The target is the cell division protein SepF from Eubacteriales.

Target sequence: MEDNLDWEEPLTLEDVADLPRYQAESFSDAPELIQWVRKEEPFVLSVEDMPSEISRRIVDFLCGAVFLAGGRIRRLTMDHFLITPPED

Starting antibody Fv, numbered sequentially along each chain: VH: EVQLVQSGAEVKKPGESLKISCKGSGYSFSRFYLGWVRQMPGKGLEWMGIIHPAISYIRYSPSFQGQVTISADKSITTAYLQWSSLKASDTAMYYCARLLNSSTIKAYDLWGQGTLVTVSS VL: DIVMTQTPLSSPVTLGQPASISCRSSQSLVDFDGYNFLSWLQQRPGQPPRLLIYEASNRFSGVPDRFSGSGAGTDFTLKISRVEAEDVGVYYCMQTLDRPYTFGGGTKVEIK

Predicted structure:
């Protein structure tokens, strides 16, 4: 959070505990993740238990897909990311 | 007790503004979607839109886009439905409801008691 | 928009006899994981709706076992095995697969 925007509390993993969660296991998950992005509903990606090289690659892939879709991806923890669709 | 409590009935004239409320208690309000549903007198149910308070995610039915504003104040666990200029056709019962959205359930499991809005000249 | 069509519009039933309500969607309500995003709601006279069935066939907590849901894809059924006086009201199917979420037109269950 930027210093000049301290009005809102940071998002935590607890704040989004009741959103759908996708546990990635390998880069072969990429096609299904695209389908999740195409649903245009918020979800959490977990890369917990993935080797860092592989998790970085799938996160970079997803960033590109989310950007193309007009959405947003933000890190919540070391291994968890929130994906949101474009605003109406 | 887990509940949604809505503000009281309103009698308004065309052209007036209105903001009705839905207060959640007994559960973690900001972590769940909350939706608004209209029921015109003697008619069925119509989905108006949904908000996720923690992430400020809001979506409207196309029929209501631009006609109402959905908002929430997490600090007082309250969601709102707002009109800037009421019409007689806005006369209806308005419900708020919590949407469960997990891997095995996507359904409105908790409903407010409703707020009757009557708009007449 | 996904159109939800309920039949019948009215179902007068003798106490203790079964009732059956049909709901058809204009497109499949199955997501990529195979779940049907179809729920059934009950609205008793003068009351808010309440959840009866989710994911086509799962009874929600506190719902009597005389209520059962079945079906998949585009065709769904709510059954009340033995109608009681407290079951009078309007029943709605609702899809939550795709926005805008939509309801069937409702089926009024009443005692004859």
């Amino acid at each position: 959070m930027e210093d000049n925007l301290d009005w809102e509390e940071p998002l935590t993993l607890e704040d989004v505990a009741d959103l759908p969660r996708y546990q990635a296991e390998s880069f072969s998950d990429a096609p299904e993740l695209i389908q999740w992005v195409r649903k245009e509903e918020p979800f959490v990606l977990s890369v917990e238990d993935m080797p860092s090289e592989i998790s970085r690659r799938i996160v970079d892939f997803l960033c590109g897909a989310v950007f193309l879709a007009g959405g947003r991806i933000r890190r919540l923890t070391m291994d968890h990311f929130l994906i949101t669709p474009p605003e109406d | 007790e887990v509940q949604l409590v809505q503000s009281g009935a309103e009698v308004k004239k065309p052209g007036e503004s209105l903001k009705i409320s839905c207060k959640g208690s007994g559960y973690s309000f900001s972590r769940f979607y909350l939706g608004w549903v209209r029921q015109m007198p003697g008619k069925g149910l119509e989905w108006m839109g949904i908000i996720h308070p923690a992430i400020s995610y809001i979506r409207y039915s196309p029929s209501f886009q631009g006609q109402v504003t959905i908002s929430a104040d997490k600090s007082i666990t309250t969601a709102y439905l707002q009109w800037s200029s009421l019409k007689a056709s806005d006369t209806a019962m308005y419900y708020c409801a919590r949407l469960l959205n997990s891997s095995t359930i996507k359904a409105y499991d908790l409903w407010g008691q409703g707020t009757l809005v009557t708009v007449s000249s | 928009d996904i159109v939800m069509t309920q039949t019948p519009l009215s179902s007068p039933v003798t106490l203790g006899q079964p009732a059956s309500i049909s709901c058809r969607s204009s497109q499949s309500l199955v997501d990529f994981d195979g779940y049907n995003f179809l729920s059934w709601l009950q609205q008793r006279p003068g009351q808010p709706p309440r959840l009866l069935i989710y994911e086509a066939s799962n009874r929600f907590s506190g719902v009597p076992d005389r209520f059962s849901g079945s079906g998949a894809g585009t065709d769904f059924t709510l059954k009340i095995s033995r109608v009681e006086a407290e079951d009078v009201g309007v029943y709605y199917c609702m899809q939550t697969l795709d926005r805008p979420y939509t309801f069937g037109g409702g089926t009024k269950v009443e005692i004859k």

All structures and outcomes here are computed predictions, and none has been confirmed by experiment.

## Variant 1: heavy-chain S103N

Heavy-chain S103, in CDR-H3, makes no steady contact with the target. Compared with the starting design, S103N produces tighter predicted binding.

The asparagine rests against target P20 and hydrogen-bonds to the backbone of target R21, although heavy-chain Y57 loses its hydrogen bond to the target E40 backbone. The longer side chain probably spans a gap that serine cannot. This variant becomes the template, the best design so far, on which further changes are made.

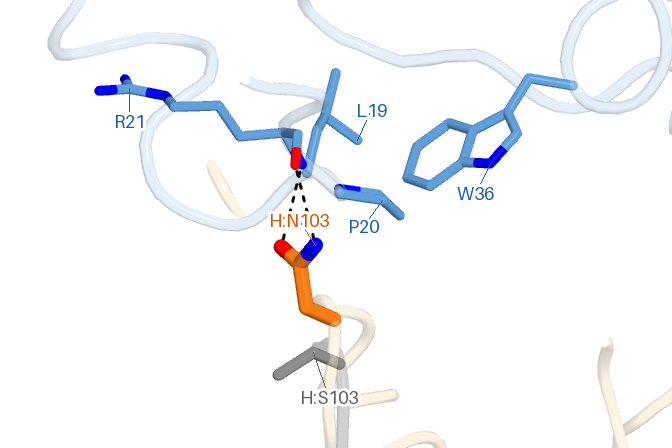
Heavy-chain S103N, with the old side chain in gray, the new one in orange and target L19, P20, R21 and W36 in blue. Each close-up shows one of several predicted models, with close polar atoms joined by dashes; the text goes by what most predictions agree on, which may be fewer bonds.

## Variant 2: heavy-chain S102F

Next door, heavy-chain S102 only grazes target D18, L19 and P20. Changing it to phenylalanine is predicted to be a large impairment.

The ring merely brushes target D18. Heavy-chain Y57 regains its hydrogen bond, but heavy-chain N103 loses its packing against target P20, suggesting that bulk here disturbs the fit of CDR-H3. The template keeps serine.

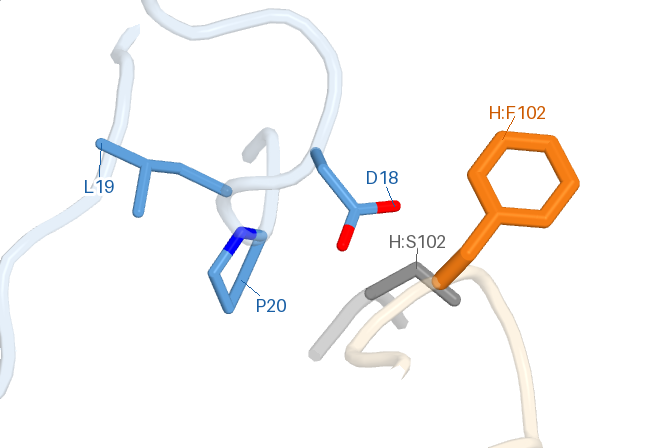
Heavy-chain S102F beside target D18, L19 and P20.

## Variant 3: heavy-chain N103M

Methionine replaces heavy-chain N103, which touches target P20 and bonds to the R21 backbone. With N103M, predicted affinity is retained at about the template's level.

The hydrogen bond goes, but methionine lies against target P20, R21, Y22 and W36. Broader packing plausibly makes up for the lost polar contact, so two different chemistries can serve one site. With no clear gain, asparagine stays.

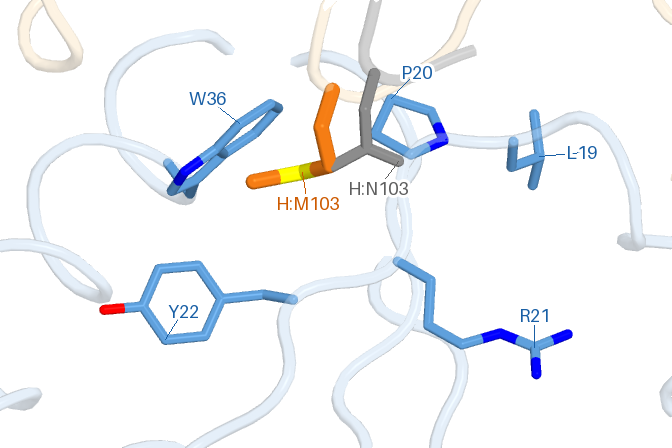
Heavy-chain N103M among target L19, P20, R21, Y22 and W36.

## Variant 4: heavy-chain A54Y, I58Y and N103D

In CDR-H2, heavy-chain A54 sits against target D15, while heavy-chain I58 has no steady partner. Both become tyrosine, and heavy-chain N103, which contacts target P20 and R21, becomes aspartate. This variant loses much of its predicted affinity.

Heavy-chain Y54 reaches target L11 and hydrogen-bonds to D15, while heavy-chain Y58 skims target E87 and D88. Heavy-chain D103 keeps the backbone bond but not the packing, and heavy-chain R59 loses its salt bridge to target D88. The losses may outweigh the new contacts, though this comparison cannot single out one change. None is kept.

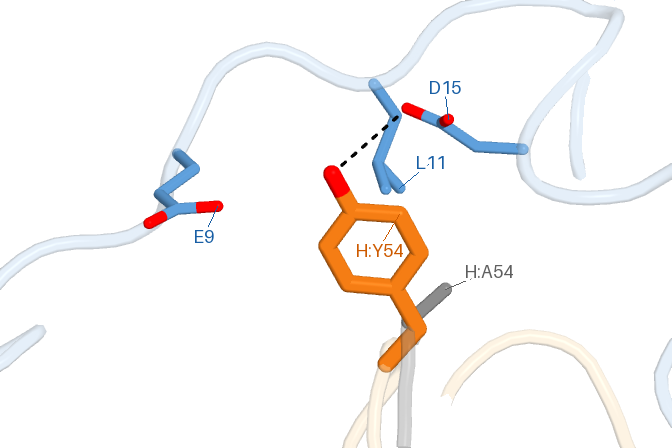
Heavy-chain A54Y near target E9, L11 and D15.

## Variant 5: heavy-chain L100R

Heavy-chain L100, in CDR-H3, has no consistent contact with the target. L100R, when compared with the template, produces tighter modelled binding.

The arginine forms a salt bridge with target D18, and the backbone of heavy-chain N101 gains a hydrogen bond to the same residue. Heavy-chain R31 also settles against target E14. A long, positive side chain likely helps anchor CDR-H3 to this acidic stretch. L100R joins the template.

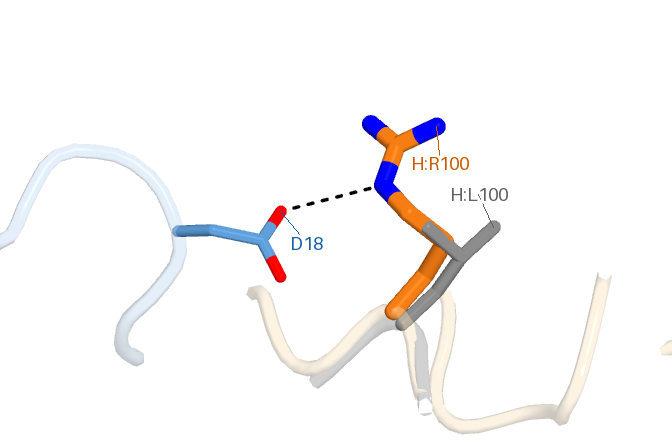
Heavy-chain L100R with target D18.

## Variant 6: heavy-chain H52I, I55W and Y57I

These changes all fall in CDR-H2. Heavy-chain H52 lightly touches target D15 and L19, heavy-chain I55 nestles against target L11, P42 and L82, and heavy-chain Y57 covers target P42 and P85. The expected effect of the three is a severe impairment.

The antibody shifts on the target. The tryptophan meets target L19, P42 and T84, and the isoleucines at heavy-chain 52 and 57 meet target P42 and P85, respectively. New salt bridges form, but heavy-chain R31, Y33 and A54 lose packing contacts. The reshaped loop probably no longer fits its original seat, and the template stands.

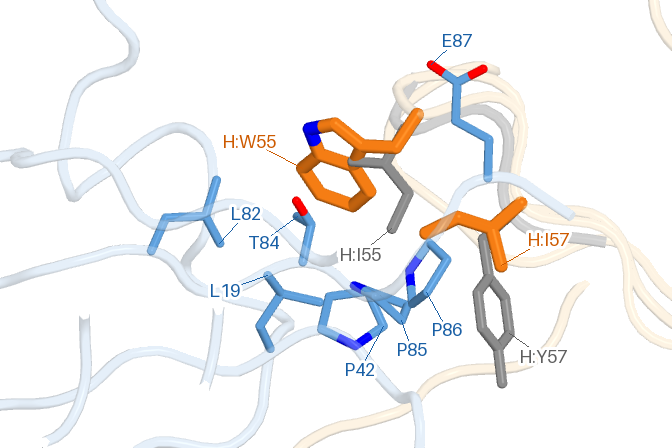
Heavy-chain I55W and Y57I near target L19, P42, L82, T84 and P85, with the old binder laid onto the new pose.

## Variant 7: heavy-chain A54D, N101T and S102I

Heavy-chain A54 contacts target D15. Heavy-chain N101 bonds through its backbone to target D18 and L19 and leans on P20, while heavy-chain S102 grazes the same three. With A54D, N101T and S102I, predicted affinity is greatly diminished versus the template.

The variant cannot be placed reliably on the target, so its contacts offer no explanation. Repulsion from target D15 and crowding in CDR-H3 are only possibilities. All three changes are dropped.

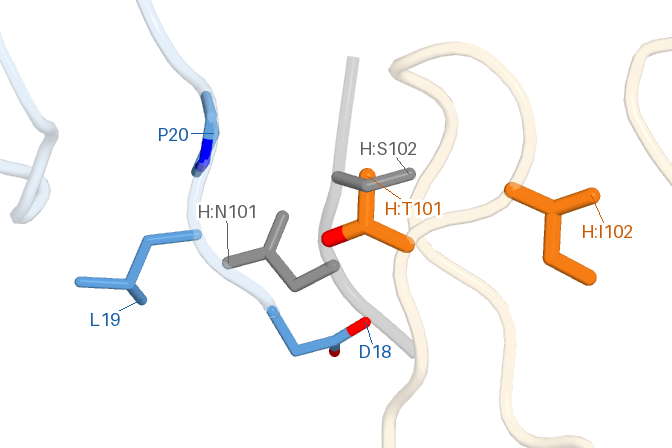
Heavy-chain N101T and S102I by target D18, L19 and P20, with the variant laid onto the template's pose.

## Variant 8: light-chain D33E

Light-chain D33, in CDR-L1, lies close to another negative residue, target E32. The D33E variant roughly keeps its predicted affinity.

Glutamate is one carbon longer but leaves the same charge near target E32, so any repulsion presumably persists. The template retains aspartate.

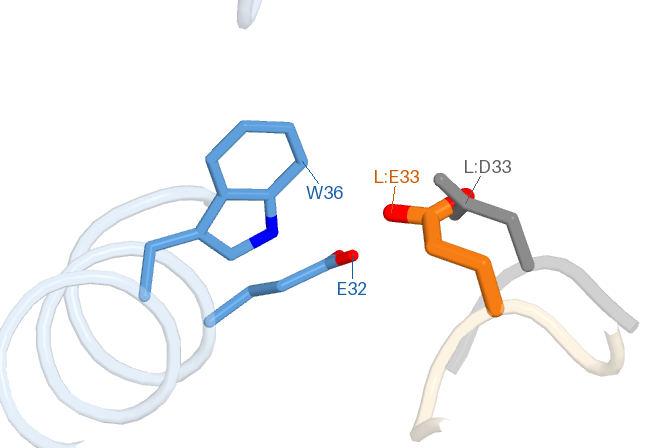
Light-chain D33E next to target E32 and W36.

## Variant 9: heavy-chain R31H and R59K, light-chain D33E

Heavy-chain R31, in CDR-H1, touches target E14 and D15 and bonds to the E14 backbone. Heavy-chain R59, in CDR-H2, pairs with target D88 and bonds to the P86 backbone. R31H and R59K, together with light-chain D33E near target E32, produce about equivalent computed binding.

Histidine preserves the old contacts and adds a hydrogen bond to target D15. Lysine holds the salt bridge but drops the backbone bond, and the light-chain glutamate still faces a like charge. Small gains and losses may cancel, and the template is unchanged.

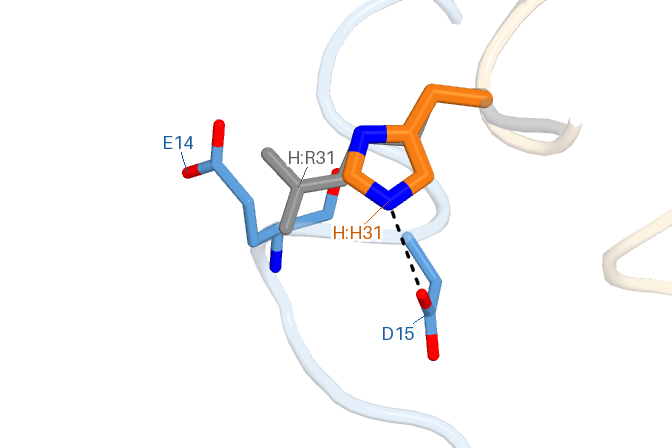
Heavy-chain R31H beside target E14 and D15.

## Variant 10: heavy-chain N103L

Heavy-chain N103, still engaging target P20 and the R21 backbone, now becomes leucine. The prediction for N103L is a large impairment.

Leucine packs only against target W36. Methionine, which is tolerated, also reaches target P20 and R21, so contact with those two seems to matter more than hydrophobicity alone. The change is set aside.

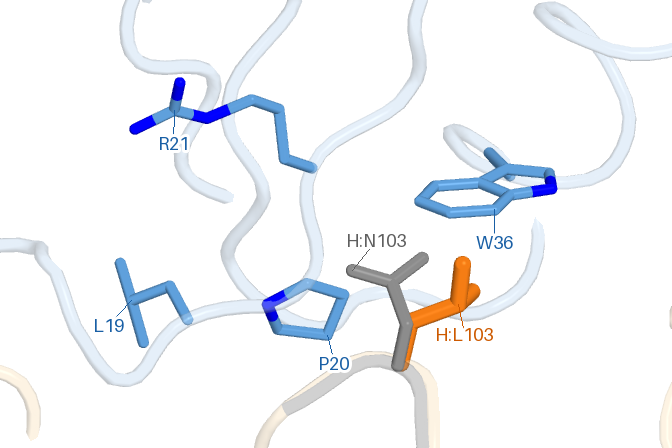
Heavy-chain N103L with target L19, P20, R21 and W36.

## Variant 11: heavy-chain N103D

Aspartate has nearly the shape of heavy-chain N103, but brings a negative charge to the contact with target P20 and R21. With N103D alone, modelled affinity is sharply diminished.

The aspartate hardly engages either residue. It lacks asparagine's side-chain hydrogen-bond donor and is harder to strip of water, either of which could explain the loss. This change may therefore also contribute to the result of variant 4. Asparagine remains.

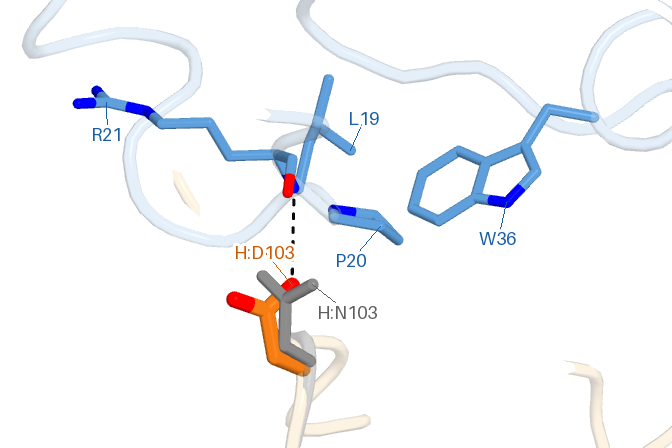
Heavy-chain N103D near target L19, P20, R21 and W36.

## Variant 12: heavy-chain F32Y, Y33F and Y57F

Each change adds or removes a ring hydroxyl. In CDR-H1, heavy-chain F32 lies against target D18 and heavy-chain Y33 against target L19. In CDR-H2, heavy-chain Y57 rests on target P42 and P85. The variant gains predicted affinity.

All three rings keep their partners, and heavy-chain F33 also reaches target P42. Phenylalanine may better suit this nonpolar patch of leucine and prolines, but no single change can be credited. All three enter the template.

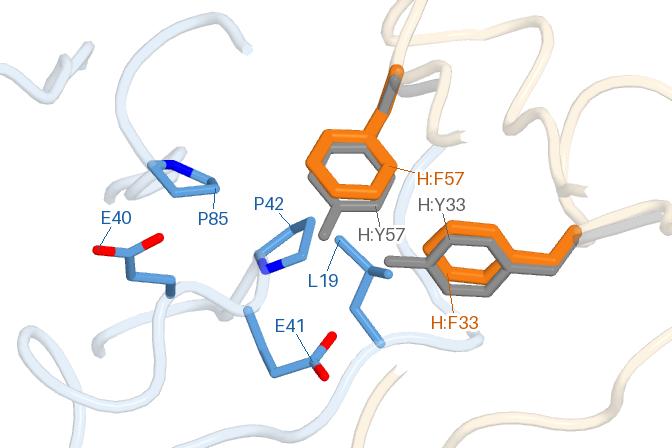
Heavy-chain Y57F and Y33F among target L19, E40, E41, P42 and P85.

## Variant 13: heavy-chain R100N

Heavy-chain R100 forms the salt bridge with target D18. R100N, when compared with the template, produces much looser predicted binding.

The shorter, neutral asparagine scarcely reaches target D18. Hydrogen bonds from heavy-chain R31 to target E14 and from heavy-chain N101 to target L19 also disappear, which suggests that the salt bridge steadies the contacts around it. Arginine stays.

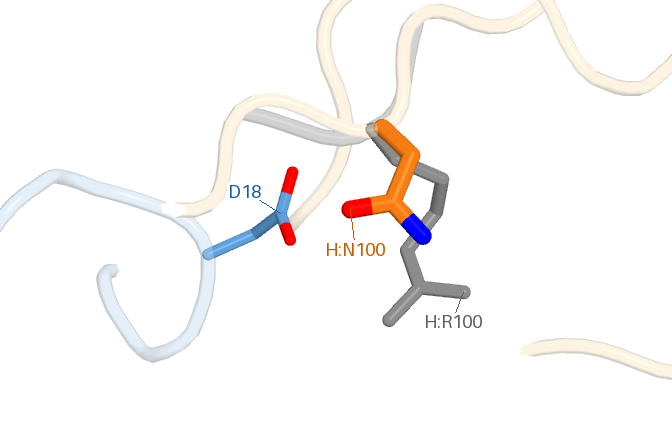
Heavy-chain R100N beside target D18.

## Variant 14: heavy-chain N101V

Heavy-chain N101 uses its backbone to hydrogen-bond with target D18 and L19. The computed effect of N101V is an impairment.

Valine keeps the bond to target D18 and packs against P20, but loses the backbone pairing with target L19. A side chain can influence backbone contacts, and valine's branch close to the main chain may alter the loop's shape. The change is not adopted.

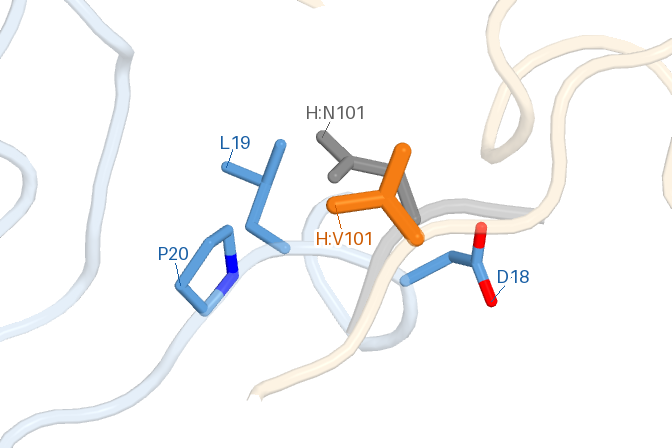
Heavy-chain N101V along target D18, L19 and P20.

## Variant 15: heavy-chain S30H

Heavy-chain S30, in CDR-H1, makes only glancing contact with target D15. With S30H, expected affinity is essentially retained.

Histidine hydrogen-bonds to target D15, and heavy-chain R31 gains a salt bridge to it. However, heavy-chain A54 and I55 lose their packing against target D15 and L82, respectively. The trade appears even, so the template keeps serine.

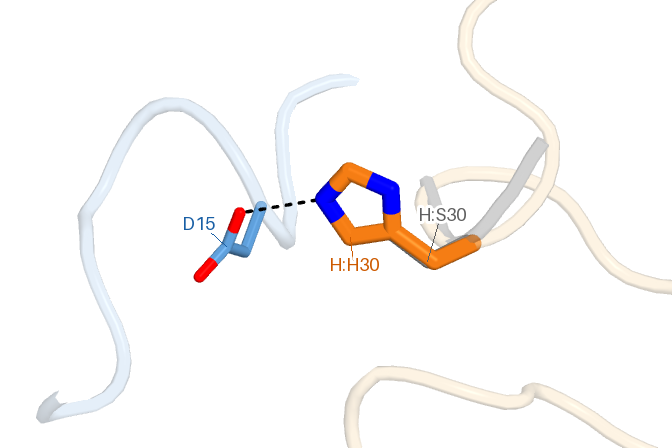
Heavy-chain S30H next to target D15.

## Variant 16: heavy-chain R100K, N101S and N103P

Heavy-chain R100, N101 and N103 together hold the target segment from D18 to R21. The variant carrying lysine, serine and proline in their places loses a great deal of predicted affinity.

Lysine, though positive, makes no salt bridge with target D18. Serine keeps only the backbone bond to that residue, and proline has no steady contact. The grip of CDR-H3 seems to weaken at several points, with each change's share unknown. None is carried forward.

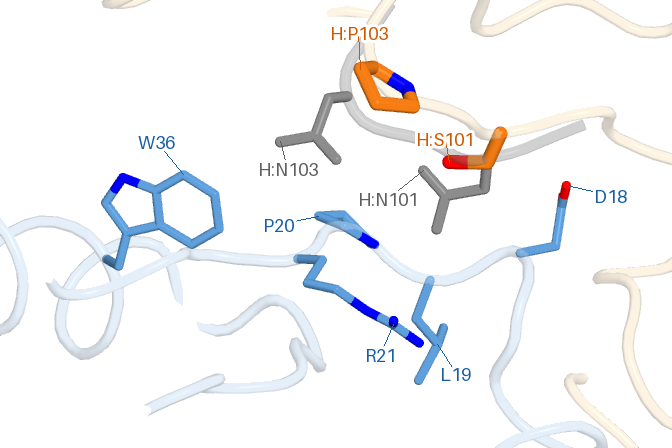
Heavy-chain N101S and N103P with target D18, L19, P20, R21 and W36.

## Variant 17: heavy-chain R31D

In this template, heavy-chain R31 bonds to the target E14 backbone and lies against target E14 and A17. Reversing its charge with R31D produces looser modelled binding.

Aspartate gives up those contacts and sits against the negatively charged target D15. Since histidine is tolerated here in variant 9, the likely cost is repulsion and the lost hydrogen bond, more than a strict need for arginine. The template stands.

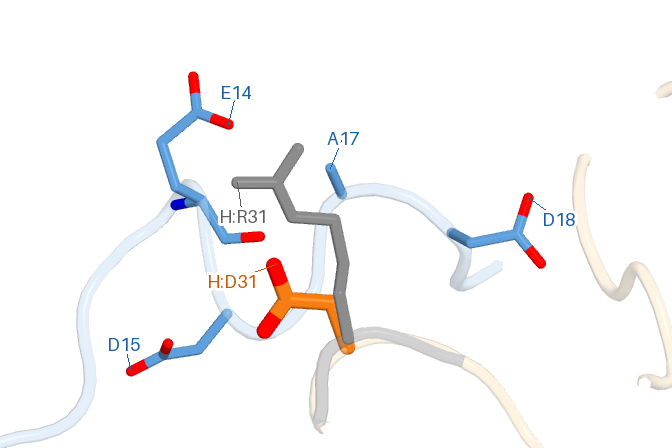
Heavy-chain R31D among target E14, D15, A17 and D18.

## Variant 18: heavy-chain I58T, light-chain L97T and R99K

Heavy-chain I58 brushes target D88. In CDR-L3, light-chain L97 grazes target E41, while light-chain R99 forms a salt bridge with target E41 and bonds to the E40 backbone. The prediction for the three changes is a probable wash.

Lysine keeps the salt bridge without the backbone bond, and neither threonine makes a firm contact. Preserving the charge pair may be enough when the other two positions are peripheral. These changes are left out.

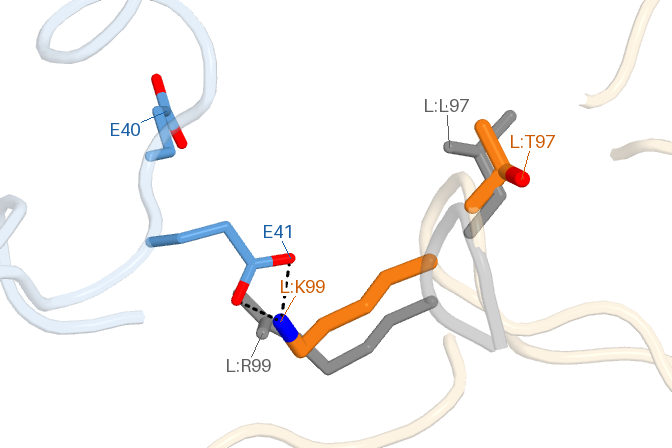
Light-chain R99K and L97T near target E40 and E41.

## The best design and what the target wants

Variant 12 is the best overall, with far stronger predicted binding than the start. It carries heavy-chain F32Y, Y33F, Y57F, L100R and S103N, and its light chain is unchanged.

Final sequence: VH: EVQLVQSGAEVKKPGESLKISCKGSGYSFSRYFLGWVRQMPGKGLEWMGIIHPAISFIRYSPSFQGQVTISADKSITTAYLQWSSLKASDTAMYYCARLRNSNTIKAYDLWGQGTLVTVSS VL: DIVMTQTPLSSPVTLGQPASISCRSSQSLVDFDGYNFLSWLQQRPGQPPRLLIYEASNRFSGVPDRFSGSGAGTDFTLKISRVEAEDVGVYYCMQTLDRPYTFGGGTKVEIK

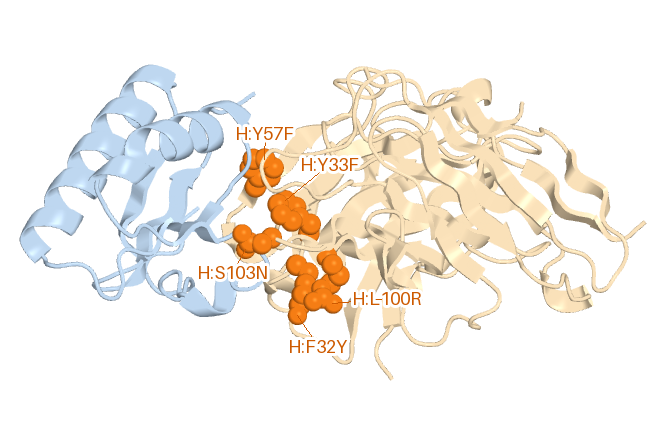
The final complex, with the target in pale blue, the antibody in pale orange and side chains that differ from the start as orange spheres.

The predictions favor a CDR-H3 that closely follows the target from D18 to R21. That means arginine at heavy-chain 100 for target D18, asparagine at heavy-chain 101 with its backbone paired to target L19, and a small serine at heavy-chain 102. Heavy-chain 103 does best with a side chain that reaches both target P20 and R21, as asparagine and methionine do.

Elsewhere, they favor nonpolar packing by heavy-chain F33, I55 and F57 around target P42, with heavy-chain Y32 against target D18, although the three ring changes are supported only as a set. Positive residues meet the target's acids: heavy-chain 59 pairs with target D88, and heavy-chain 106 and light-chain 99 with target E41.

In the heavy chain, the predictions disfavor aspartate at 31 or 103, asparagine at 100, valine at 101, phenylalanine at 102 and leucine at 103, as well as the combination of H52I, I55W and Y57I. New contacts tend to help predicted binding when the existing packing and salt bridges stay in place.